The starting design is a 69-residue minibinder that lays two helices and their connecting loop against its target, a putative 4-hydroxy-4-methyl-2-oxoglutarate aldolase.

Target sequence: MTTTSVIGAETLETLRGIPTQTLIDGLWVMGWPMSFIHGAKPLQTGQHMAGRAVTLRFVPHRPDLAADKPKGADSAEYVAFELCGPENVLVIDAMGWEYSSIGGDIKFLRLMQRKVGGLVTDGAVRDSNALKEYGFPVYAANLTAKQGPAEFWPWQVNDAIQCGGVLVRPGDAIVGDDDGAVVVPAGAVDEVIRIAHEREEVEEIIKAQLEVEQCSPGKYYPFNERTWQLFEEKTGKKRIT

Starting binder sequence: SYVEKAINDFKLFKKLYKKQLKEALKDPSSTKRVIRAIKEFFARQKAEFKIRYKIAKKADKEEARRRGQ

Structure prediction before any mutation:
């Protein structure tokens, strides 16, 4: 299985409907890292996000960097914003530095204008009330009034990054809900969807069984031989995992 | 087939690229660096699709051998 793949709009819509914990479980069953973006929490509850990653890397401040960095509209952050649209999630690598903001209302107004599908960072954002009003999902490690330029600068656009300890390649699916944000590698997306749908079906069967059978959930969970026997009995299907 | 999947994925990728580039060229906010970023990403992905195509040909060949006997 190659990692090079393209995730279309229909697949993104399917992913948006799958709980992030089910995607994590699916990746785990496949032997992939459980690509949960640590620290990034939703600014608002009740939102569902799925989009192809556009990536932006911040690097630590250094005086010679300040002299060399592109200015104005050519600054890496503004270049990244122009690459974003409704099928994208912008993922910002802030090196886990949650004490200074990677941006606020002025910068992220452009993302709202571009109708971005979401924003995820392992750093902090500011102007949280304005960001909530812009409407797109935002996942951040912290909220702070503190500006960032003394400590880090945007540098690289649309290259491989880490965010919250997780590898993100441009074009990976970024899926989010109230429980957090997950990276689904582009090459794994079709298989993880099949596994996730099976796992959802099995979990519904377990829940129904536990309503009529007085037993420990441990009888059927985590999935074991009794679980898969019940699945085959209730559905007539053979397990794919 | 694996080759068909690879070809269809690349066609979708080209369609997305052409749309993005067309929109960027009409947008006053799209500096030369924005245009370069779009083209560079396409070039990198095209190179990866060439590798995927070779792998897909091997995979289809192995499937045909498995089915034929």
């Amino acid at each position: 299985m190659t990692t090079t793949s393209v995730i279309g709009a229909e697949t993104l819509e399917t992913l948006r409907g799958i709980p992030t914990q089910t995607l994590i479980d699916g990746l785990w069953v496949m032997g992939w890292p459980m690509s949960f973006i640590h620290g990034a929490k939703p600014l608002q509850t009740g939102q569902h996000m799925a989009g192809r990653a556009v990536t932006l890397r911040f690097v630590p401040h250094r005086p010679d960097l300040a002299a060399d960095k592109p200015k104005g509209a050519d600054s890496a952050e503004y270049v990244a914003f122009e690459l974003c649209g409704p099928e994208n999630v912008l993922v910002i690598d802030a090196m886990g530095w949650e004490y200074s903001s990677i941006g606020g209302d002025i910068k992220f107004l452009r993302l709202m204008q571009r109708k971005v599908g979401g924003l995820v960072t392992d750093g902090a954002v500011r102007d949280s009330n304005a960001l909530k009003e812009y409407g797109f999902p935002v996942y951040a490690a912290n909220l702070t009034a503190k500006q960032g330029p003394a400590e880090f600068w945007p540098w690289q656009v649309n290259d491989a990054i880490q965010c919250g300890g997780v590898l993100v390649r441009p074009g990976d699916a970024i899926v989010g809900d109230d429980d957090g944000a997950v990276v689904v590698p582009a090459g794994a997306v079709d298989e993880v969807i099949r596994i996730a749908h099976e796992r959802e079906e099995v979990e519904e069967i377990i829940k129904a069984q536990l309503e009529v059978e007085q037993c420990s959930p441990g009888k059927y969970y985590p999935f074991n031989e009794r679980t898969w026997q019940l699945f085959e009995e209730k559905t007539g299907k053979k397990r794919i995992t | 087939s694996y080759v068909e999947k690879a070809i269809n994925d690349f066609k979708l990728f080209k369609k997305l690229y052409k749309k993005q580039l067309k929109e960027a060229l009409k947008d006053p906010s799209s500096t030369k660096r924005v245009i370069r970023a779009i083209k560079e990403f396409f070039a990198r992905q095209k190179a990866e699709f060439k590798i995927r195509y070779k792998i897909a040909k091997k995979a289809d060949k192995e499937e045909a051998r498995r089915r034929g006997q």

On the binder's first helix, Leu12 and Phe13 rest against target Val6, while Lys5 pairs with target Asp190. In the binder's loop, Asp27 forms salt bridges with target Arg110 and Arg114. The second helix runs from target Val79 and Leu83, past Asn158 and Arg169, to the target's N-terminal loop.

All structures and binding changes described here come from computation, not from laboratory measurement. Each round makes one or more substitutions in the parent, the best binder so far.

Round 1. What does Thr31→Ile do in the binder's loop?

Prediction: A large loss of binding is expected. Thr31 hydrogen-bonds to target Asp74, and isoleucine keeps its branched shape but lacks the hydroxyl. The variant has no reliable modelled placement, so the cost of leaving that carboxylate beside a nonpolar group is an inference from the parent.

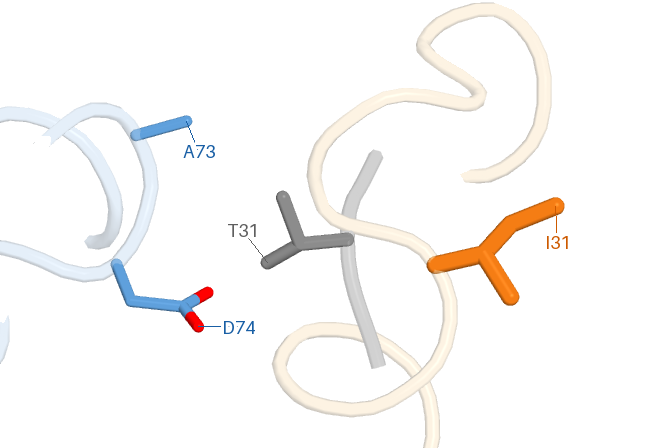
Thr31→Ile overlaid on the parent's pose near target Ala73 and Asp74, with the old side chain gray, the new one orange and target residues blue. Only one of the repeated predictions is pictured each time, with dashes for its possible hydrogen bonds; the description keeps to bonds found in a majority of the models.

Round 2. How does Val34→Phe/Glu48→Val fare on the second helix?

Prediction: The pair is predicted to weaken binding greatly. In the parent, Val34 fits against target Val79 and Glu82, while Glu48 touches target Thr4 and pairs with target Arg169. Phenylalanine may be too bulky, and valine cannot form the salt bridge. With no dependable structure for the variant, either or both could be responsible.

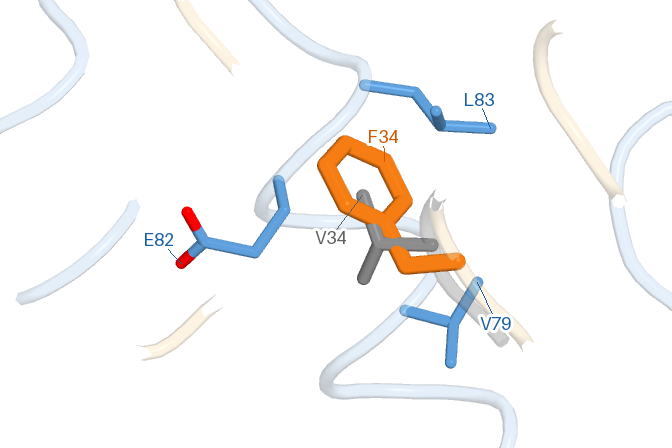
Val34→Phe overlaid on the parent's pose, with target Val79, Glu82 and Leu83.

Round 3. What follows from Leu16→Arg/Ala47→Val, one substitution on each helix?

Prediction: The combination is computed to be unfavorable. Leu16 only grazes target Val6 and Arg52, whereas the new arginine hydrogen-bonds to the backbone of target Ser5. Binder position 47 has no lasting contact in either form. The binder shifts, and despite some new packing it loses the links from its Leu12, Gln20 and Asp27 to target Val6, Leu83 and Arg114, respectively. The new hydrogen bond apparently does not repay that disruption.

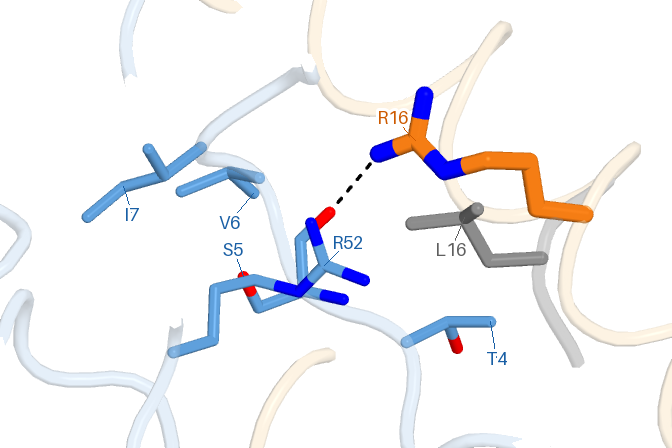
Leu16→Arg beside target Ser5, Val6 and Arg52.

Round 4. What is the effect of Ala37→Val on the second helix?

Prediction: It is predicted to strengthen binding, and this variant becomes the parent. Ala37 lies against target Leu83, while Val37 meets target Val79 instead. Elsewhere, binder Thr31 gains packing against target Asp74, and binder Glu48 loses it against target Thr4. A modestly larger hydrophobic side chain probably fills the space beside this target helix better.

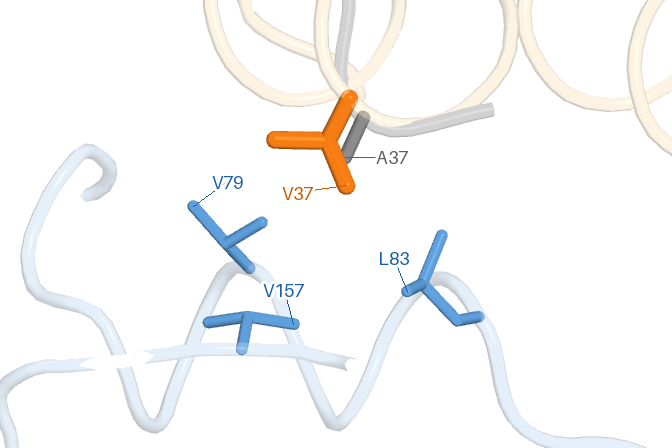
Ala37→Val among target Val79, Leu83 and Val157.

Round 5. How does the binder respond to Leu16→Tyr/Asp27→Asn/Phe49→Gln?

Prediction: The result is a large predicted loss, with no trustworthy bound arrangement. The parent's Leu16 leans on target Arg52, and its Phe49 on target Thr4. Its Asp27 attracts target Arg110 and Arg114 but also sits near target Glu82. Neutral asparagine would ease that repulsion at the price of the salt bridges. This may be a poor trade, though the round cannot separate the three substitutions.

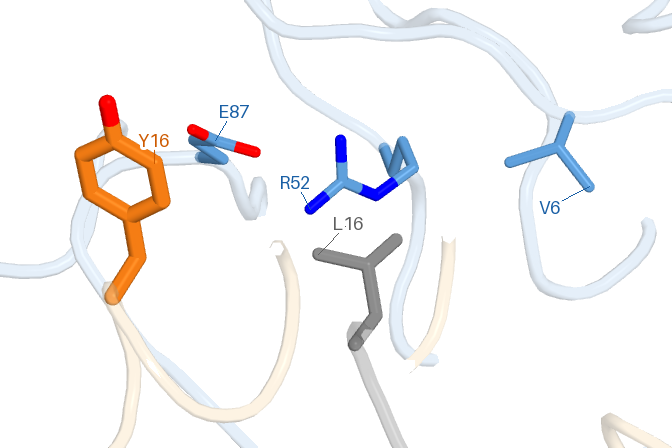
Leu16→Tyr overlaid on the parent's pose near target Val6, Arg52 and Glu87.

Round 6. What happens when Arg33→His/Arg44→Asn/Arg52→Asn replaces three binder arginines?

Prediction: Together they are predicted to weaken binding. Arg33 spans target Pro70, Asp74 and Val79 and bonds to the Asp74 backbone, but histidine retains only the packing against Asp74. Asn44 gives up this parent's salt bridge to target Asp159. Asn52 still hydrogen-bonds to target Thr4, so reduced reach at binder positions 33 and 44 seems the likelier cause.

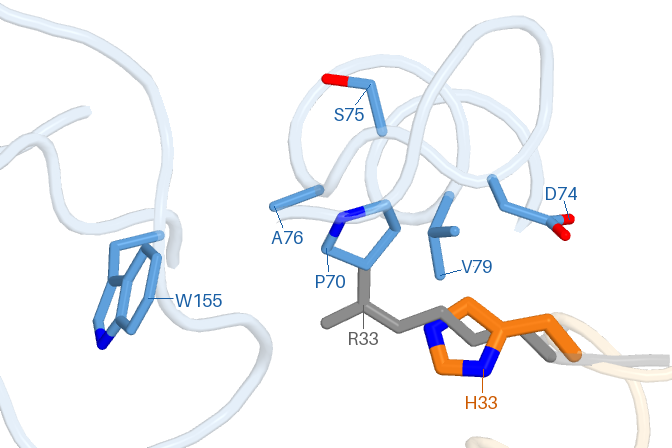
Arg33→His with target Pro70, Asp74, Val79 and Trp155.

Round 7. What does Ser29→Asp do in the loop?

Prediction: It is computed to be unfavorable. Ser29 sits at the edge of contact with target Glu82 and Arg110, and aspartate finds no stable partner. The contacts do not explain the loss, although repulsion from target Glu82 is one possibility.

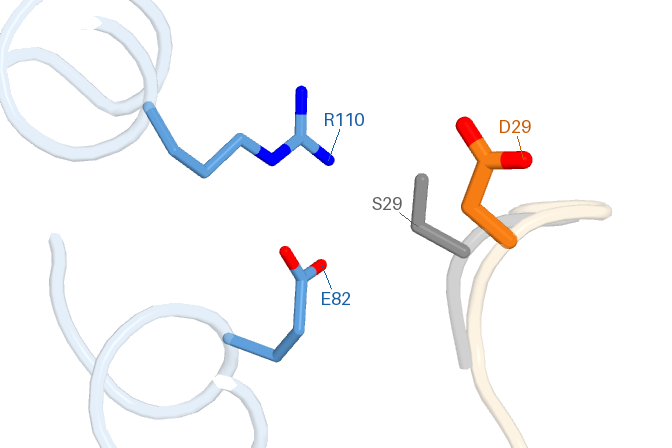
Ser29→Asp near target Glu82 and Arg110.

Round 8. What comes of exchanging two aromatic rings through Phe13→Leu/Phe41→Thr?

Prediction: This is a predicted gain, and both substitutions pass into the new parent. Leu13 maintains the contact with target Val6. Binder position 41 trades packing against target Pro170 for a hydrogen bond to target Asn158. Binder Val37 also reaches target Val157, and binder Glu48 engages target Thr4 and Arg169, though some hydrogen bonding to the target's N-terminus is lost. Smaller side chains may let the helices settle differently, but neither substitution can be credited alone.

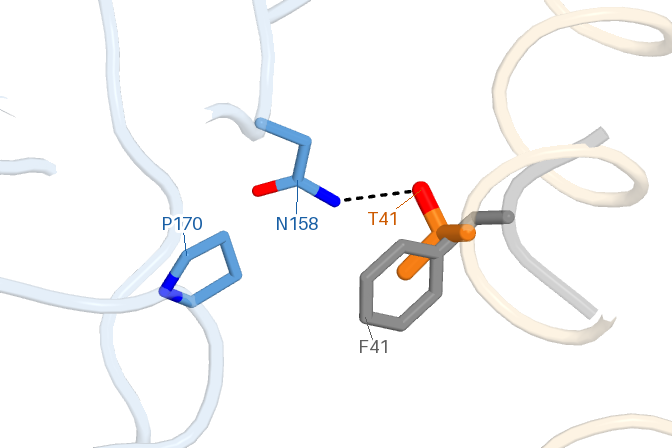
Phe41→Thr beside target Asn158 and Pro170.

Round 9. How does Phe49→Gln behave by itself?

Prediction: Computed binding is essentially unchanged, and the parent stays. The ring lies against target Thr4 and Ser5, whereas glutamine merely brushes target Thr4 and Val6. The ring therefore seems dispensable. That points toward the other substitutions as the trouble in round 5, although the parent there is different.

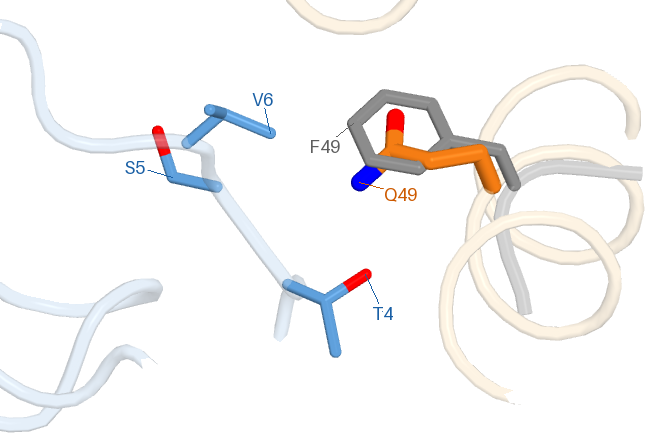
Phe49→Gln alongside target Thr4, Ser5 and Val6.

Round 10. Where does Asp9→Thr/Thr31→Tyr/Val34→Arg lead?

Prediction: It is computed to be strongly unfavorable, and the binder cannot be placed with confidence. In the parent, Asp9 touches target Val6, Thr31 nestles against target Ala73 and bonds to Asp74, and Val34 meets target Val79 and Glu82. Tyrosine and arginine may overcrowd sites suited to short side chains. That reading agrees with rounds 1 and 2, but Thr9 could also contribute.

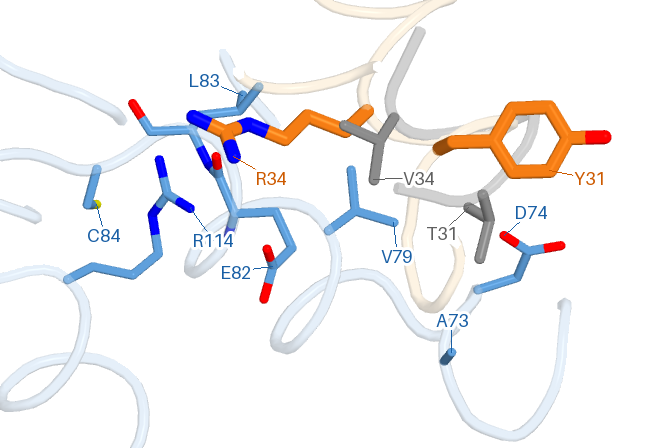
Val34→Arg and Thr31→Tyr overlaid on the parent's pose, with target Ala73, Asp74, Val79 and Glu82.

Round 11. What is the outcome of Leu13→Val/Glu48→Tyr?

Prediction: The pair is predicted to weaken binding sharply, leaving no credible pose to inspect. Valine may fall short of target Val6, which Leu13 reaches. Tyrosine cannot reproduce the salt bridge from binder Glu48 to target Arg169 and may also disturb its hydrogen bond to target Thr4. As in round 2, removing this glutamate accompanies a large loss, but a second substitution clouds the cause.

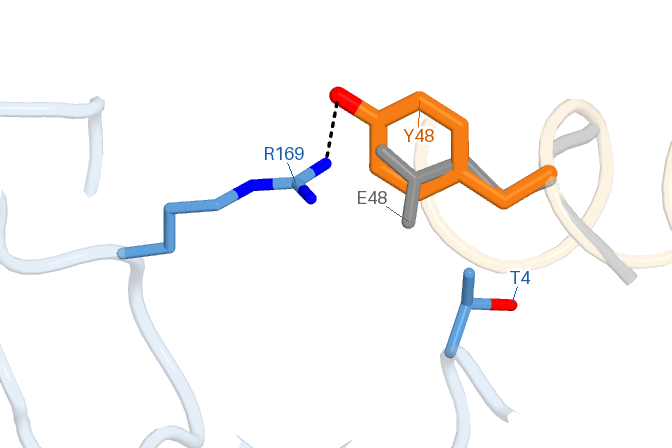
Glu48→Tyr near target Thr4 and Arg169.

Round 12. What does Phe49→Leu change?

Prediction: It is computed to be about neutral and is not kept. Leucine moves the contact from target Thr4 and Ser5 to target Val6, a natural partner for an aliphatic side chain. Binder Asp9 gains packing against target Ser5 while binder Glu48 loses it against target Thr4, so the changes may cancel.

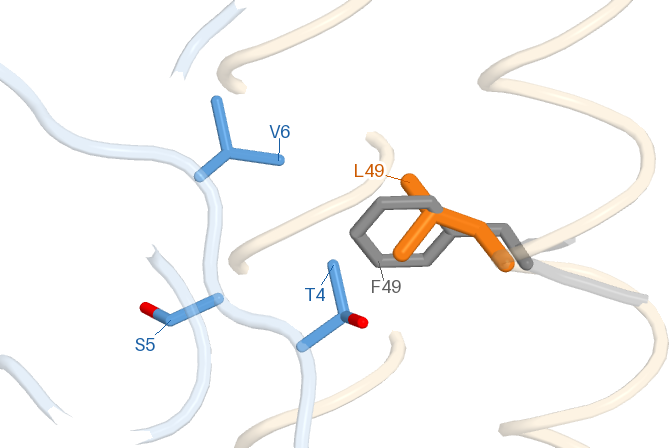
Phe49→Leu with target Thr4, Ser5 and Val6.

Round 13. How does Thr41→Tyr/Arg52→Asn compare with the parent?

Prediction: Predicted binding is much the same, so the parent is retained. Tyr41 gives up the hydrogen bond to target Asn158 and restores ring contact with target Pro170. Asn52 bonds to target Thr3 in place of the arginine's contacts with target Thr2 and Thr4. Both positions appear to have alternative ways of engaging the target, unless opposing effects are hiding each other.

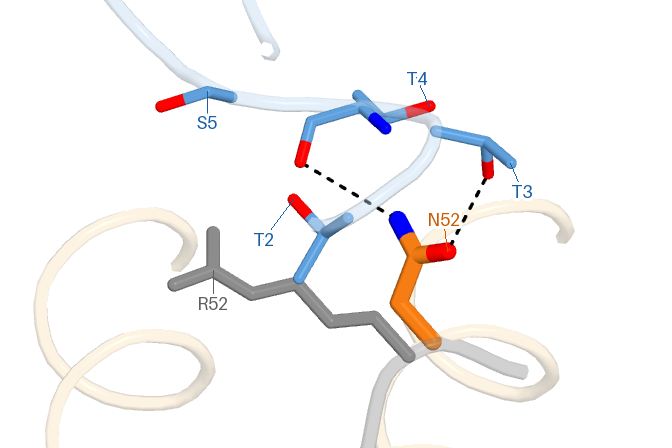
Binder Arg52→Asn beside target Thr2, Thr3, Thr4 and Ser5.

Round 14. What does Arg44→Tyr do on the second helix?

Prediction: It brings a predicted loss. Arg44 donates a hydrogen bond to the backbone of target Asn158, while tyrosine only skims target Arg169. A long, flexible donor probably suits this gap better than a rigid ring, consistent with the short asparagine finding no partner in round 6.

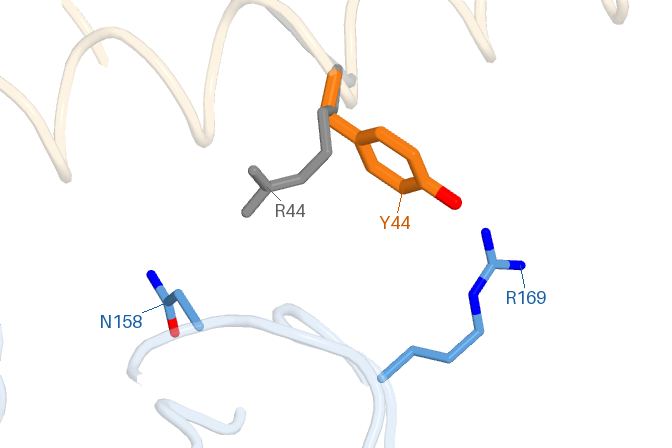
Arg44→Tyr near target Asn158 and Arg169.

Round 15. What results from Gln45→Lys/Phe49→Leu/Arg52→Asn, along one face of the second helix?

Prediction: The set is computed to be favorable, and all three substitutions are carried forward. Gln45 hardly reaches target Pro170, but Lys45 hydrogen-bonds to target Thr4 and the Ser5 backbone. Leu49 meets target Val6, and Asn52 bonds to target Thr3 and the backbones of Thr3 and Thr4. From the first helix, binder Lys5 and Asp9 add hydrogen bonds to target Ser5 and the Val6 backbone, respectively.

A loop rich in hydroxyls and exposed backbone plausibly rewards such polar partners. Lys45 is the new ingredient relative to rounds 12 and 13, but it is not tested alone and may depend on its neighbors.

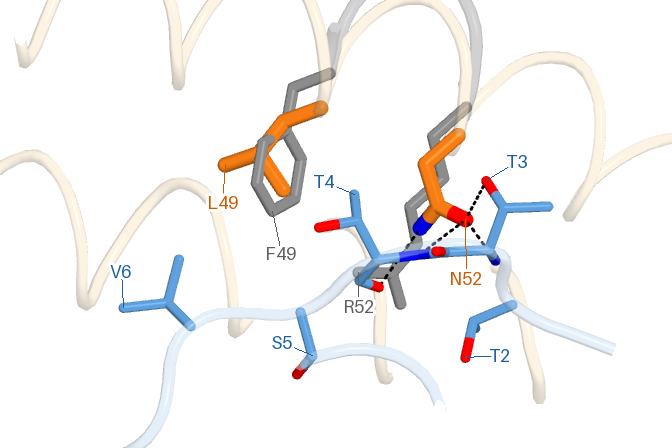
Binder Arg52→Asn and Phe49→Leu along target Thr2 through Val6.

Round 16. What happens with Lys5→Tyr/Leu12→Ile/Leu49→Asn?

Prediction: These are predicted to weaken binding severely. Tyr5 loses the lysine's bonds to target Ser5 and Asp190. Both leucines had covered target Val6, but Ile12 now lies against target Thr4 and Ala186, and Asn49 holds no consistent contact. The binder shifts, bringing its Leu16 onto target Val6 and breaking the hydrogen bonds from its Asp9 to target Ser5 and Val6. Removing polar and hydrophobic anchors together probably unseats it.

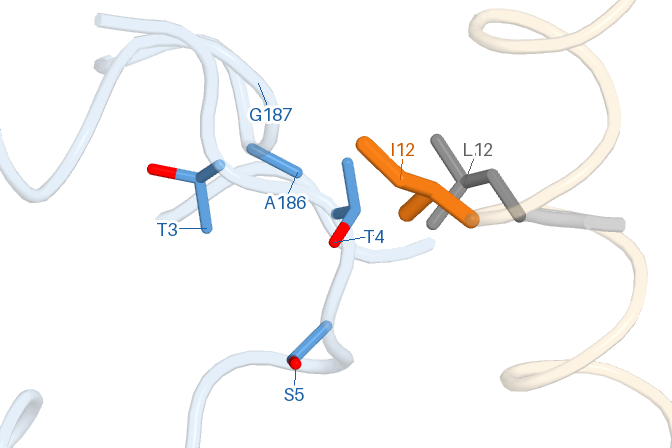
Leu12→Ile, with the parent overlaid on the new pose, near target Thr4 and Ala186.

The best design overall comes from round 15 and is predicted to bind far better than the start. It carries Phe13→Leu/Ala37→Val/Phe41→Thr/Gln45→Lys/Phe49→Leu/Arg52→Asn.

Final binder sequence: SYVEKAINDFKLLKKLYKKQLKEALKDPSSTKRVIRVIKETFARKKAELKINYKIAKKADKEEARRRGQ

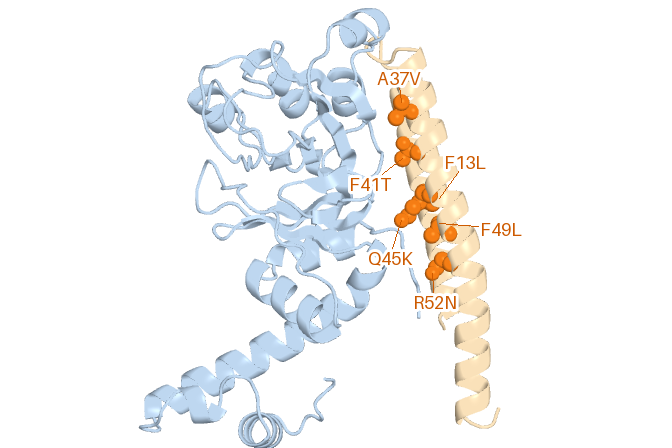
The final complex, with the target pale blue, the binder pale orange and side chains that differ from the start as orange spheres.

Against the target helix bearing Val79 and Leu83, the predictions favor compact hydrophobic side chains: binder Val34, Val37 and Ile38, with direct evidence for valine over alanine at 37. Single substitutions also support threonine at binder position 31, facing target Asp74, and arginine at 44, reaching the backbone of target Asn158. Combined substitutions suggest, less firmly, keeping binder Arg33 and the salt bridges from binder Lys5 to target Asp190, Asp27 to target Arg110 and Arg114, and Glu48 to target Arg169.

Along the target's N-terminal loop, the favored design sets binder Leu12 and Leu49 against target Val6 and surrounds them with hydrogen bonds from binder Asp9, Lys45 and Asn52. Binder positions 41, 49 and 52 appear to tolerate more than one kind of side chain. The predictions argue against aspartate at binder position 29 and, more tentatively, against bulky replacements at 16, 31 and 34 or stripping away the charged anchors.